Designing a minibinder for ribosomal-protein-alanine acetyltransferase

The target was ribosomal-protein-alanine acetyltransferase from Lactococcus termiticola.

Target sequence: MLLTRKKRLMIRLRRLEASQENCDQLAGRIFALLDEVYEGNSPWTRQVIEGNLQNPSSIYFLAEDEADRLQAFLSVTELVDELEITNIAVRPESQGQGIATSLMQQLSYFEGRLFLEVRRSNLKAQGLYKKLGFEAFHERKNYYSHPIEDAILMKKEA

Starting binder: MSARERRDEFFLDYRDAMHEFGEAISAAGSPEELAELLKAQQELFAYAIVVLRKMRDEIRAEA

This is the structural model for those sequences.
Amino acid sequence: MLLTRKKRLMIRLRRLEASQENCDQLAGRIFALLDEVYEGNSPWTRQVIEGNLQNPSSIYFLAEDEADRLQAFLSVTELVDELEITNIAVRPESQGQGIATSLMQQLSYFEGRLFLEVRRSNLKAQGLYKKLGFEAFHERKNYYSHPIEDAILMKKEA
Amino acid sequence: MSARERRDEFFLDYRDAMHEFGEAISAAGSPEELAELLKAQQELFAYAIVVLRKMRDEIRAEA
């Protein structure tokens, strides 16, 4: 039985400064991923993604397979000594391979405070964030829509 | 109230405002409405950067 090669050869991570890409083409790839993950209810429209990619404080981390197909991404916004995680998503076919953890680990360069918001019902994501050192510190009632749901705000101190 | 506590309170207020913009942008009914919302959001972001830099300097001066 042949030993499999390490999975690092199947998924490549890369960082993008949002102001340096062809925003239309990249926004399309990101929207297609979000559309699949959210089954047609993407939290961001393609137009919102395109605008966010042009924001100089936006940073994207992409996870691509050997065919250059986008399998996951992480988007963040740097705000002086704070960093907001604004979106993270992994295609269903690639879930369970530690890709979300690997993307979140790309943020180790940042010396300030990290924070995010997550649906109260998303216990899987909350569990991941807790393992990465985040703690819940606040909540917002009826913060999300479609469906209406509370948000849990989480932070990781520097 | 400490400079750090003031920074934290401002940051939470900023996030609340940005959430409201996100909701309005998602519900925008015309290209004109969308453009106005995106511009206002960018102005809030630019304002927040100025304020947060000033607060960071205040925190450093207290250290």

Every structure and effect described here came from comparing predicted complexes, and none was measured.

1. The first round tried R7F+I49F. Arg7, on the binder's first helix, formed salt bridges with target Asp81 and Glu82, while Ile49, on the second, rested against target Leu79. When the pair was modeled, the complex was greatly destabilized, and the swaps were dropped. The variant could not be placed reliably. Lost charge pairing or crowding at Leu79 could have been responsible.

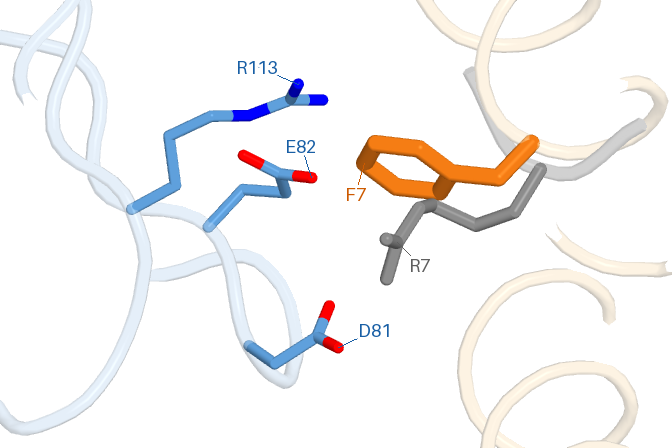
R7F laid onto the earlier design's pose near Asp81, Glu82 and Arg113, with the old side chain gray, the new one orange and target residues blue. These views use one predicted model apiece and draw its polar contacts as dashes; the description keeps to bonds found in a majority of the models.

2. I25V shortened a first-helix side chain that only grazed target Val48. The variant was predicted to lose much of its affinity and was set aside. No convincing binding arrangement emerged, and so marginal a contact did not explain so large an effect.

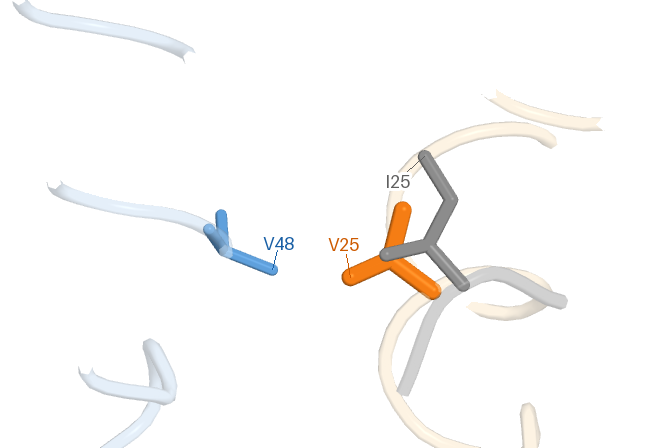
I25V laid onto the earlier design's pose beside target Val48.

3. F45A removed a second-helix ring that lay against target Ser57 and Leu79. Per the model, the swap probably left recognition intact, and it was not kept. Ala45 just brushed target Asn55, while binder Ile25 settled against target Val48, perhaps making up for the missing ring.

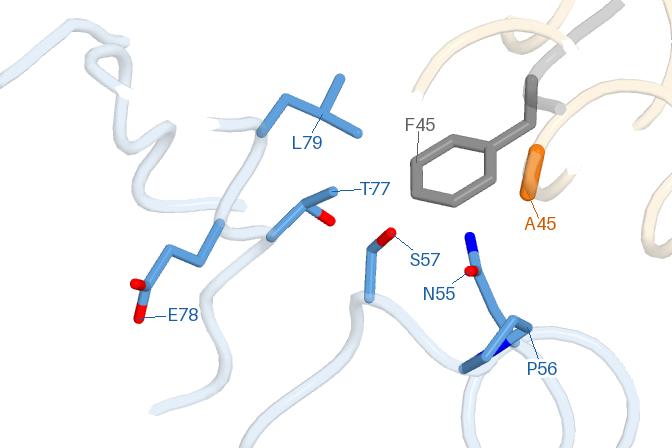
F45A with target Asn55, Ser57, Thr77 and Leu79.

4. S26V changed a first-helix serine that had no consistent contact with the target. Versus the best design so far, the variant was probably an equally good binder, so Ser26 stayed. Val26 found no steady partner either, and a new hydrogen bond from the backbone of binder Leu12 to target Arg140 brought no evident benefit.

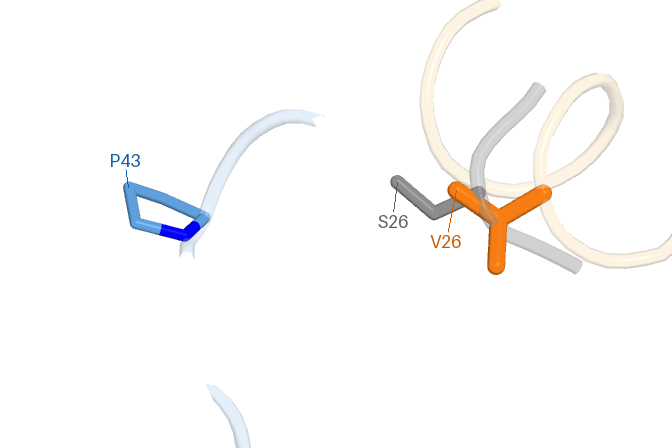
S26V near target Pro43.

5. Next came H19K+Q42M. His19, on the first helix, lay against target Tyr143 and hydrogen-bonded to its backbone, whereas Gln42, on the second, had no regular partner. Set against the best design so far, the variant was a far weaker binder in the prediction and was discarded. Its position on the target was uncertain. I suspected that a flexible lysine could not reproduce the histidine ring's fit, although Met42 could not be excluded.

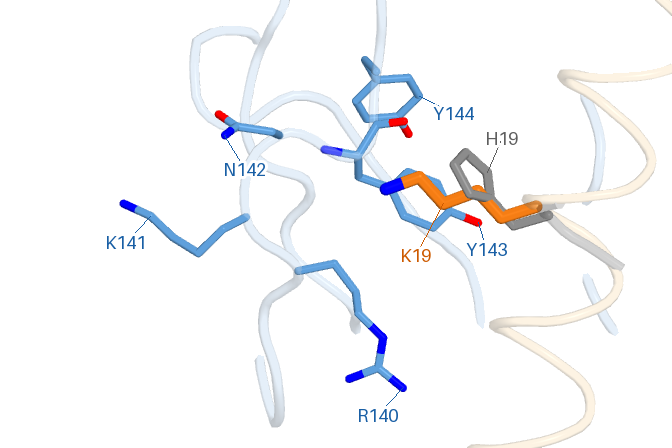
H19K laid onto the earlier design's pose by target Arg140 through Tyr144.

6. R15Q+E23H altered the first helix, where Arg15 formed salt bridges with target Glu84 and Glu117, and Glu23 skimmed target Tyr143 and Ser145. When these swaps were modeled, the complex was essentially unaffected, and neither was retained. Gln15 hydrogen-bonded to the same glutamates, and His23 remained peripheral. A positive charge at position 15 therefore seemed dispensable.

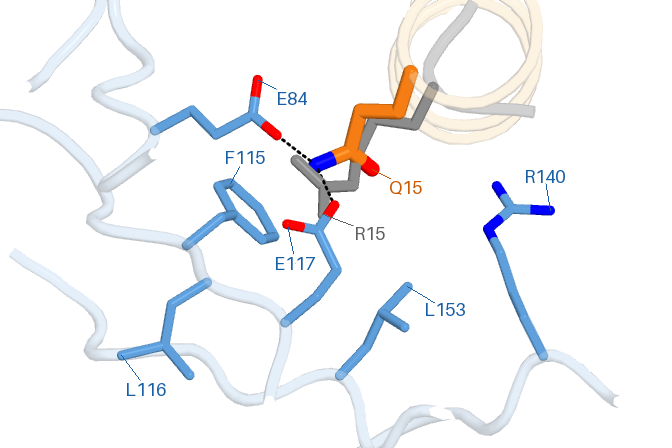
R15Q with target Glu84, Phe115 and Glu117.

7. G22N put a side chain on a first-helix glycine that had no lasting contact with the target. The variant was predicted to gain a great deal of affinity and became the best design so far. Asn22 nestled against target Val48, as did binder Ile25. The asparagine probably filled empty space, and replacing a flexible glycine may also have steadied the helix.

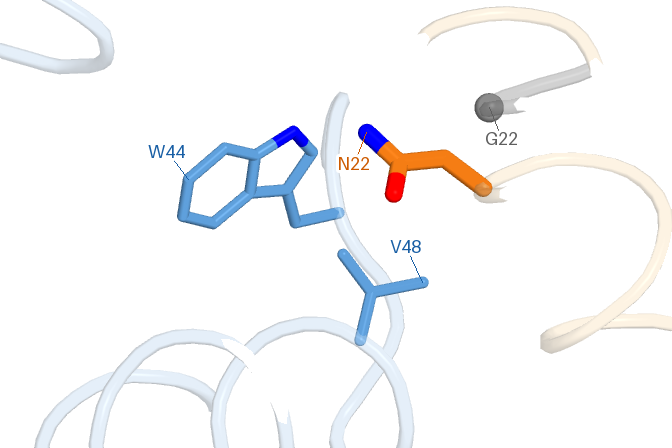
G22N with target Trp44 and Val48.

8. L34F+R53Q changed the second helix, where Leu34 leaned on target Gln47 and Arg53 by now hardly reached target Val80. Per the model, the pair probably left recognition unchanged, and it was not adopted. Phe34 kept the Gln47 contact, Gln53 sat against Val80, and binder Leu38 met target Gly51. This extra packing apparently added little.

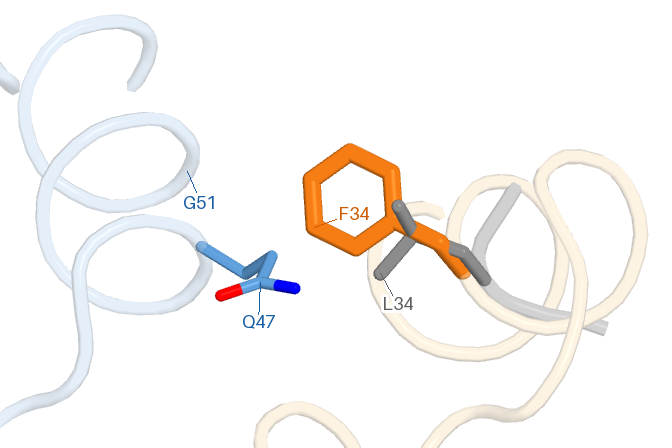
L34F with target Gln47 and Gly51.

9. R7M+R15F replaced two first-helix arginines. Arg7 paired with target Glu82 but lay near the like charge of Arg113. Arg15 paired with target Glu84 and Glu117, touched Phe115 and hydrogen-bonded to Tyr143. Versus the best design so far, the variant was probably an equally good binder, and both arginines stayed. Met7 made only glancing contacts, while Phe15 spread across target Glu84, Phe115, Glu117 and Leu153. Nonpolar packing may have offset the lost salt bridges.

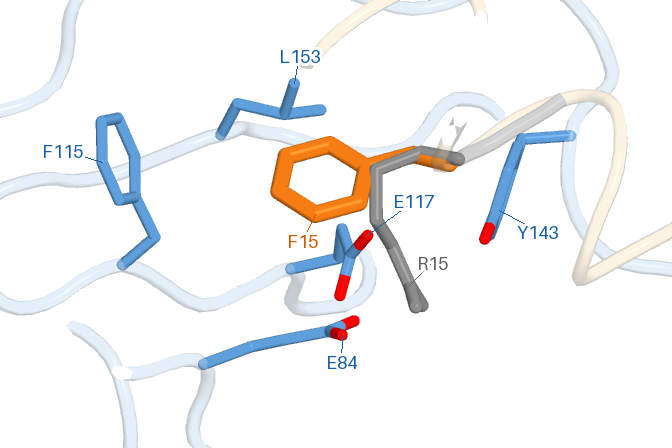
R15F with target Glu84, Phe115, Glu117, Tyr143 and Leu153.

10. L34Q made a polar residue of the second-helix leucine resting on target Gln47. Set against the best design so far, the variant was modeled as an equivalent binder and was not taken forward. Gln34 held the same contact, as phenylalanine had, suggesting a site indifferent to polarity.

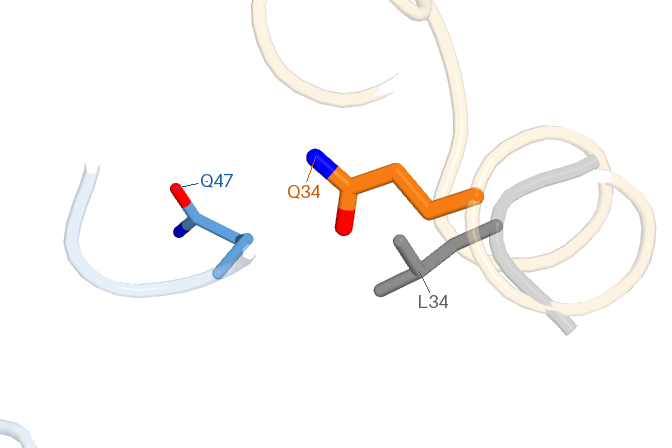
L34Q beside target Gln47.

11. L38R replaced a second-helix leucine that barely reached target Gly51. When it was modeled, the complex was stabilized, and this became the best design so far. Arg38 formed a salt bridge with target Glu50 and a hydrogen bond to the backbone of Gln47. Its long, charged side chain probably engaged polar groups that leucine could not use.

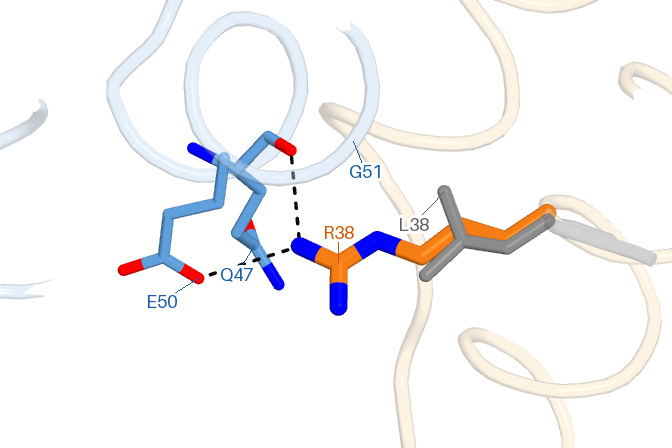
L38R with target Gln47, Glu50 and Gly51.

12. R38E+F45Y reversed the charge of binder Arg38, which held target Glu50 and Gln47, and added a hydroxyl to binder Phe45, which lay on target Asn55, Ser57, Thr77 and Leu79. The variant was predicted to lose affinity and was dropped. Tyr45 kept that packing and hydrogen-bonded to target Ser57 and the Glu78 backbone. Glu38, however, only brushed Gln47 and Gly51, and binder Leu52 lost contact with Leu79. The broken salt bridge was the likeliest cause, though tyrosine was never tested alone.

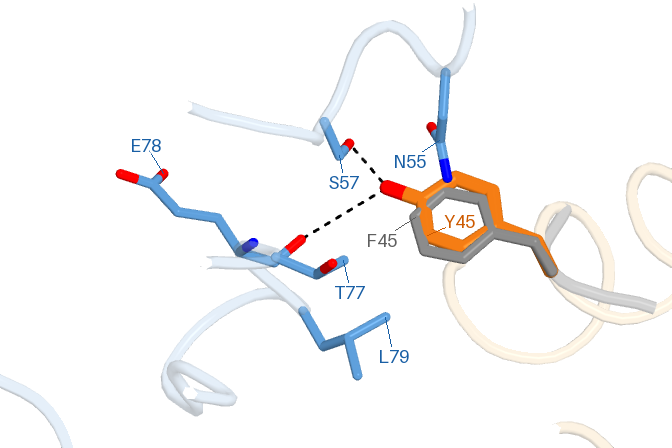
F45Y with target Asn55, Ser57, Thr77, Glu78 and Leu79.

13. I25T revisited binder Ile25, now seated against target Gln47 and Val48. Per the model, it probably left recognition intact, and isoleucine stayed. Thr25 preserved the contacts despite being about the size of the valine that had fared badly. Perhaps Asn22 and Arg38 had since made this region more forgiving.

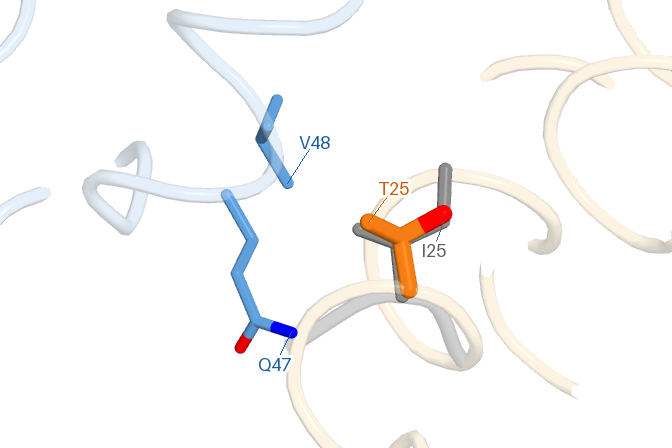
I25T with target Gln47 and Val48.

14. N22K+S26M lengthened two first-helix side chains. Asn22 sat against target Val48, and Ser26 by now hydrogen-bonded to target Thr45. Versus the best design so far, the variant was probably a much weaker binder, and it was rejected. Lys22 left Val48 and merely grazed target Trp44. Met26 contacted Thr45 and Val48 without the hydrogen bond, and binder Ile25 lost Gln47. This patch seemed to suit compact side chains, but the two swaps could not be separated.

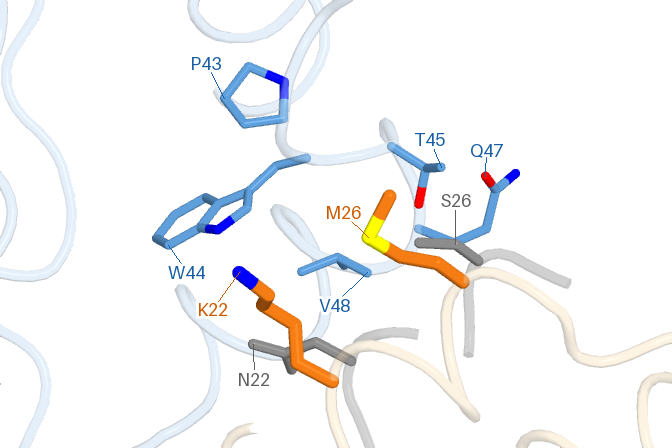
S26M and N22K with target Trp44, Thr45, Gln47 and Val48.

15. F11I+R15L changed first-helix Phe11, which touched target Leu79 and Phe115, and Arg15, which formed salt bridges with target Glu84 and Glu117. Set against the best design so far, the variant was a stronger binder in the prediction and took its place. Ile11 lay against target Glu82 and Phe115, and Leu15 against Phe115 and Glu117. Together they may have fitted the Phe115 ring better while avoiding the cost of stripping water from an arginine. Neither could be credited alone.

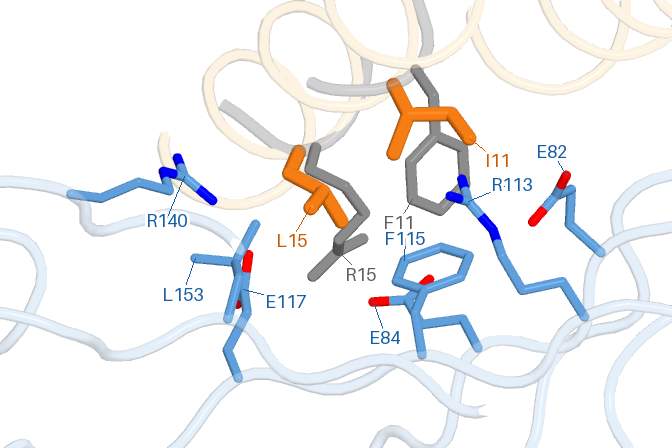
R15L and F11I with target Glu82, Glu84, Phe115 and Glu117.

16. L15D+E23T replaced binder Leu15, which lay on target Phe115 and Glu117, and binder Glu23, which skimmed target Ser145. When the pair was modeled, the complex was destabilized, and the swaps were dropped. Asp15 hydrogen-bonded to target Tyr143 but gave up the packing and put a negative charge beside Glu84 and Glu117. Thr23 made no steady contact. Repulsion was the likely problem, since positive and neutral residues had been tolerated at position 15.

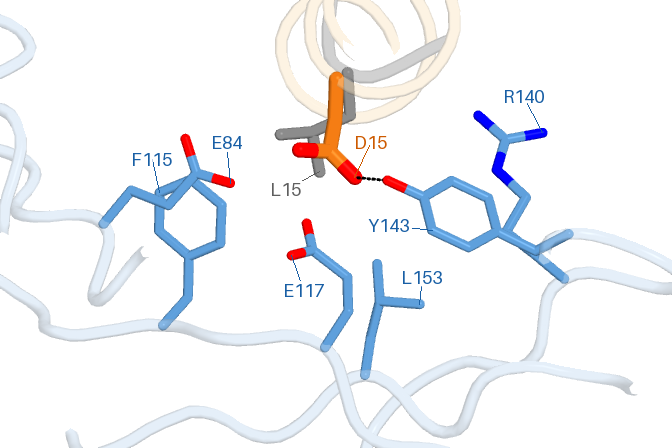
L15D with target Glu84, Phe115, Glu117 and Tyr143.

The best design overall came from round 15 and carried F11I+R15L+G22N+L38R. It was predicted to bind far better than the starting design, with a confidently modeled interface.

Final binder: MSARERRDEFILDYLDAMHEFNEAISAAGSPEELAELRKAQQELFAYAIVVLRKMRDEIRAEA

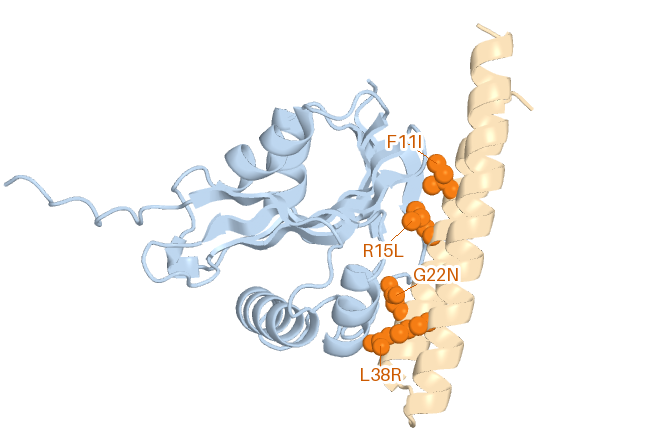
The final complex, with the target pale blue, the binder pale orange and side chains that differ from the start as orange spheres.

The predictions favored a compact side chain at binder position 22 against target Val48, with asparagine giving the largest gain, and arginine at 38 to reach target Glu50 and the Gln47 backbone. They also favored aliphatic residues at 11 and 15, taken together, against target Phe115. These worked alongside retained contacts: binder His19 with target Tyr143, Ser26 with Thr45, and salt bridges from binder Arg7, Asp8 and Asp16 to target Glu82, Arg113 and Arg140, respectively. Binder Tyr14, Phe45, Ile49 and Leu52 covered target Leu79, although Phe45 was dispensable early on, and position 34 accepted varied chemistry.

The predictions argued against acidic residues at binder positions 15 and 38, which faced target glutamates. They also disfavored long side chains at 22 and 26 together, lysine at 19, and phenylalanines at 7 and 49 together, though all these warnings came from paired swaps. Valine at 25 did poorly on its own in the starting design, for reasons the contacts left unclear.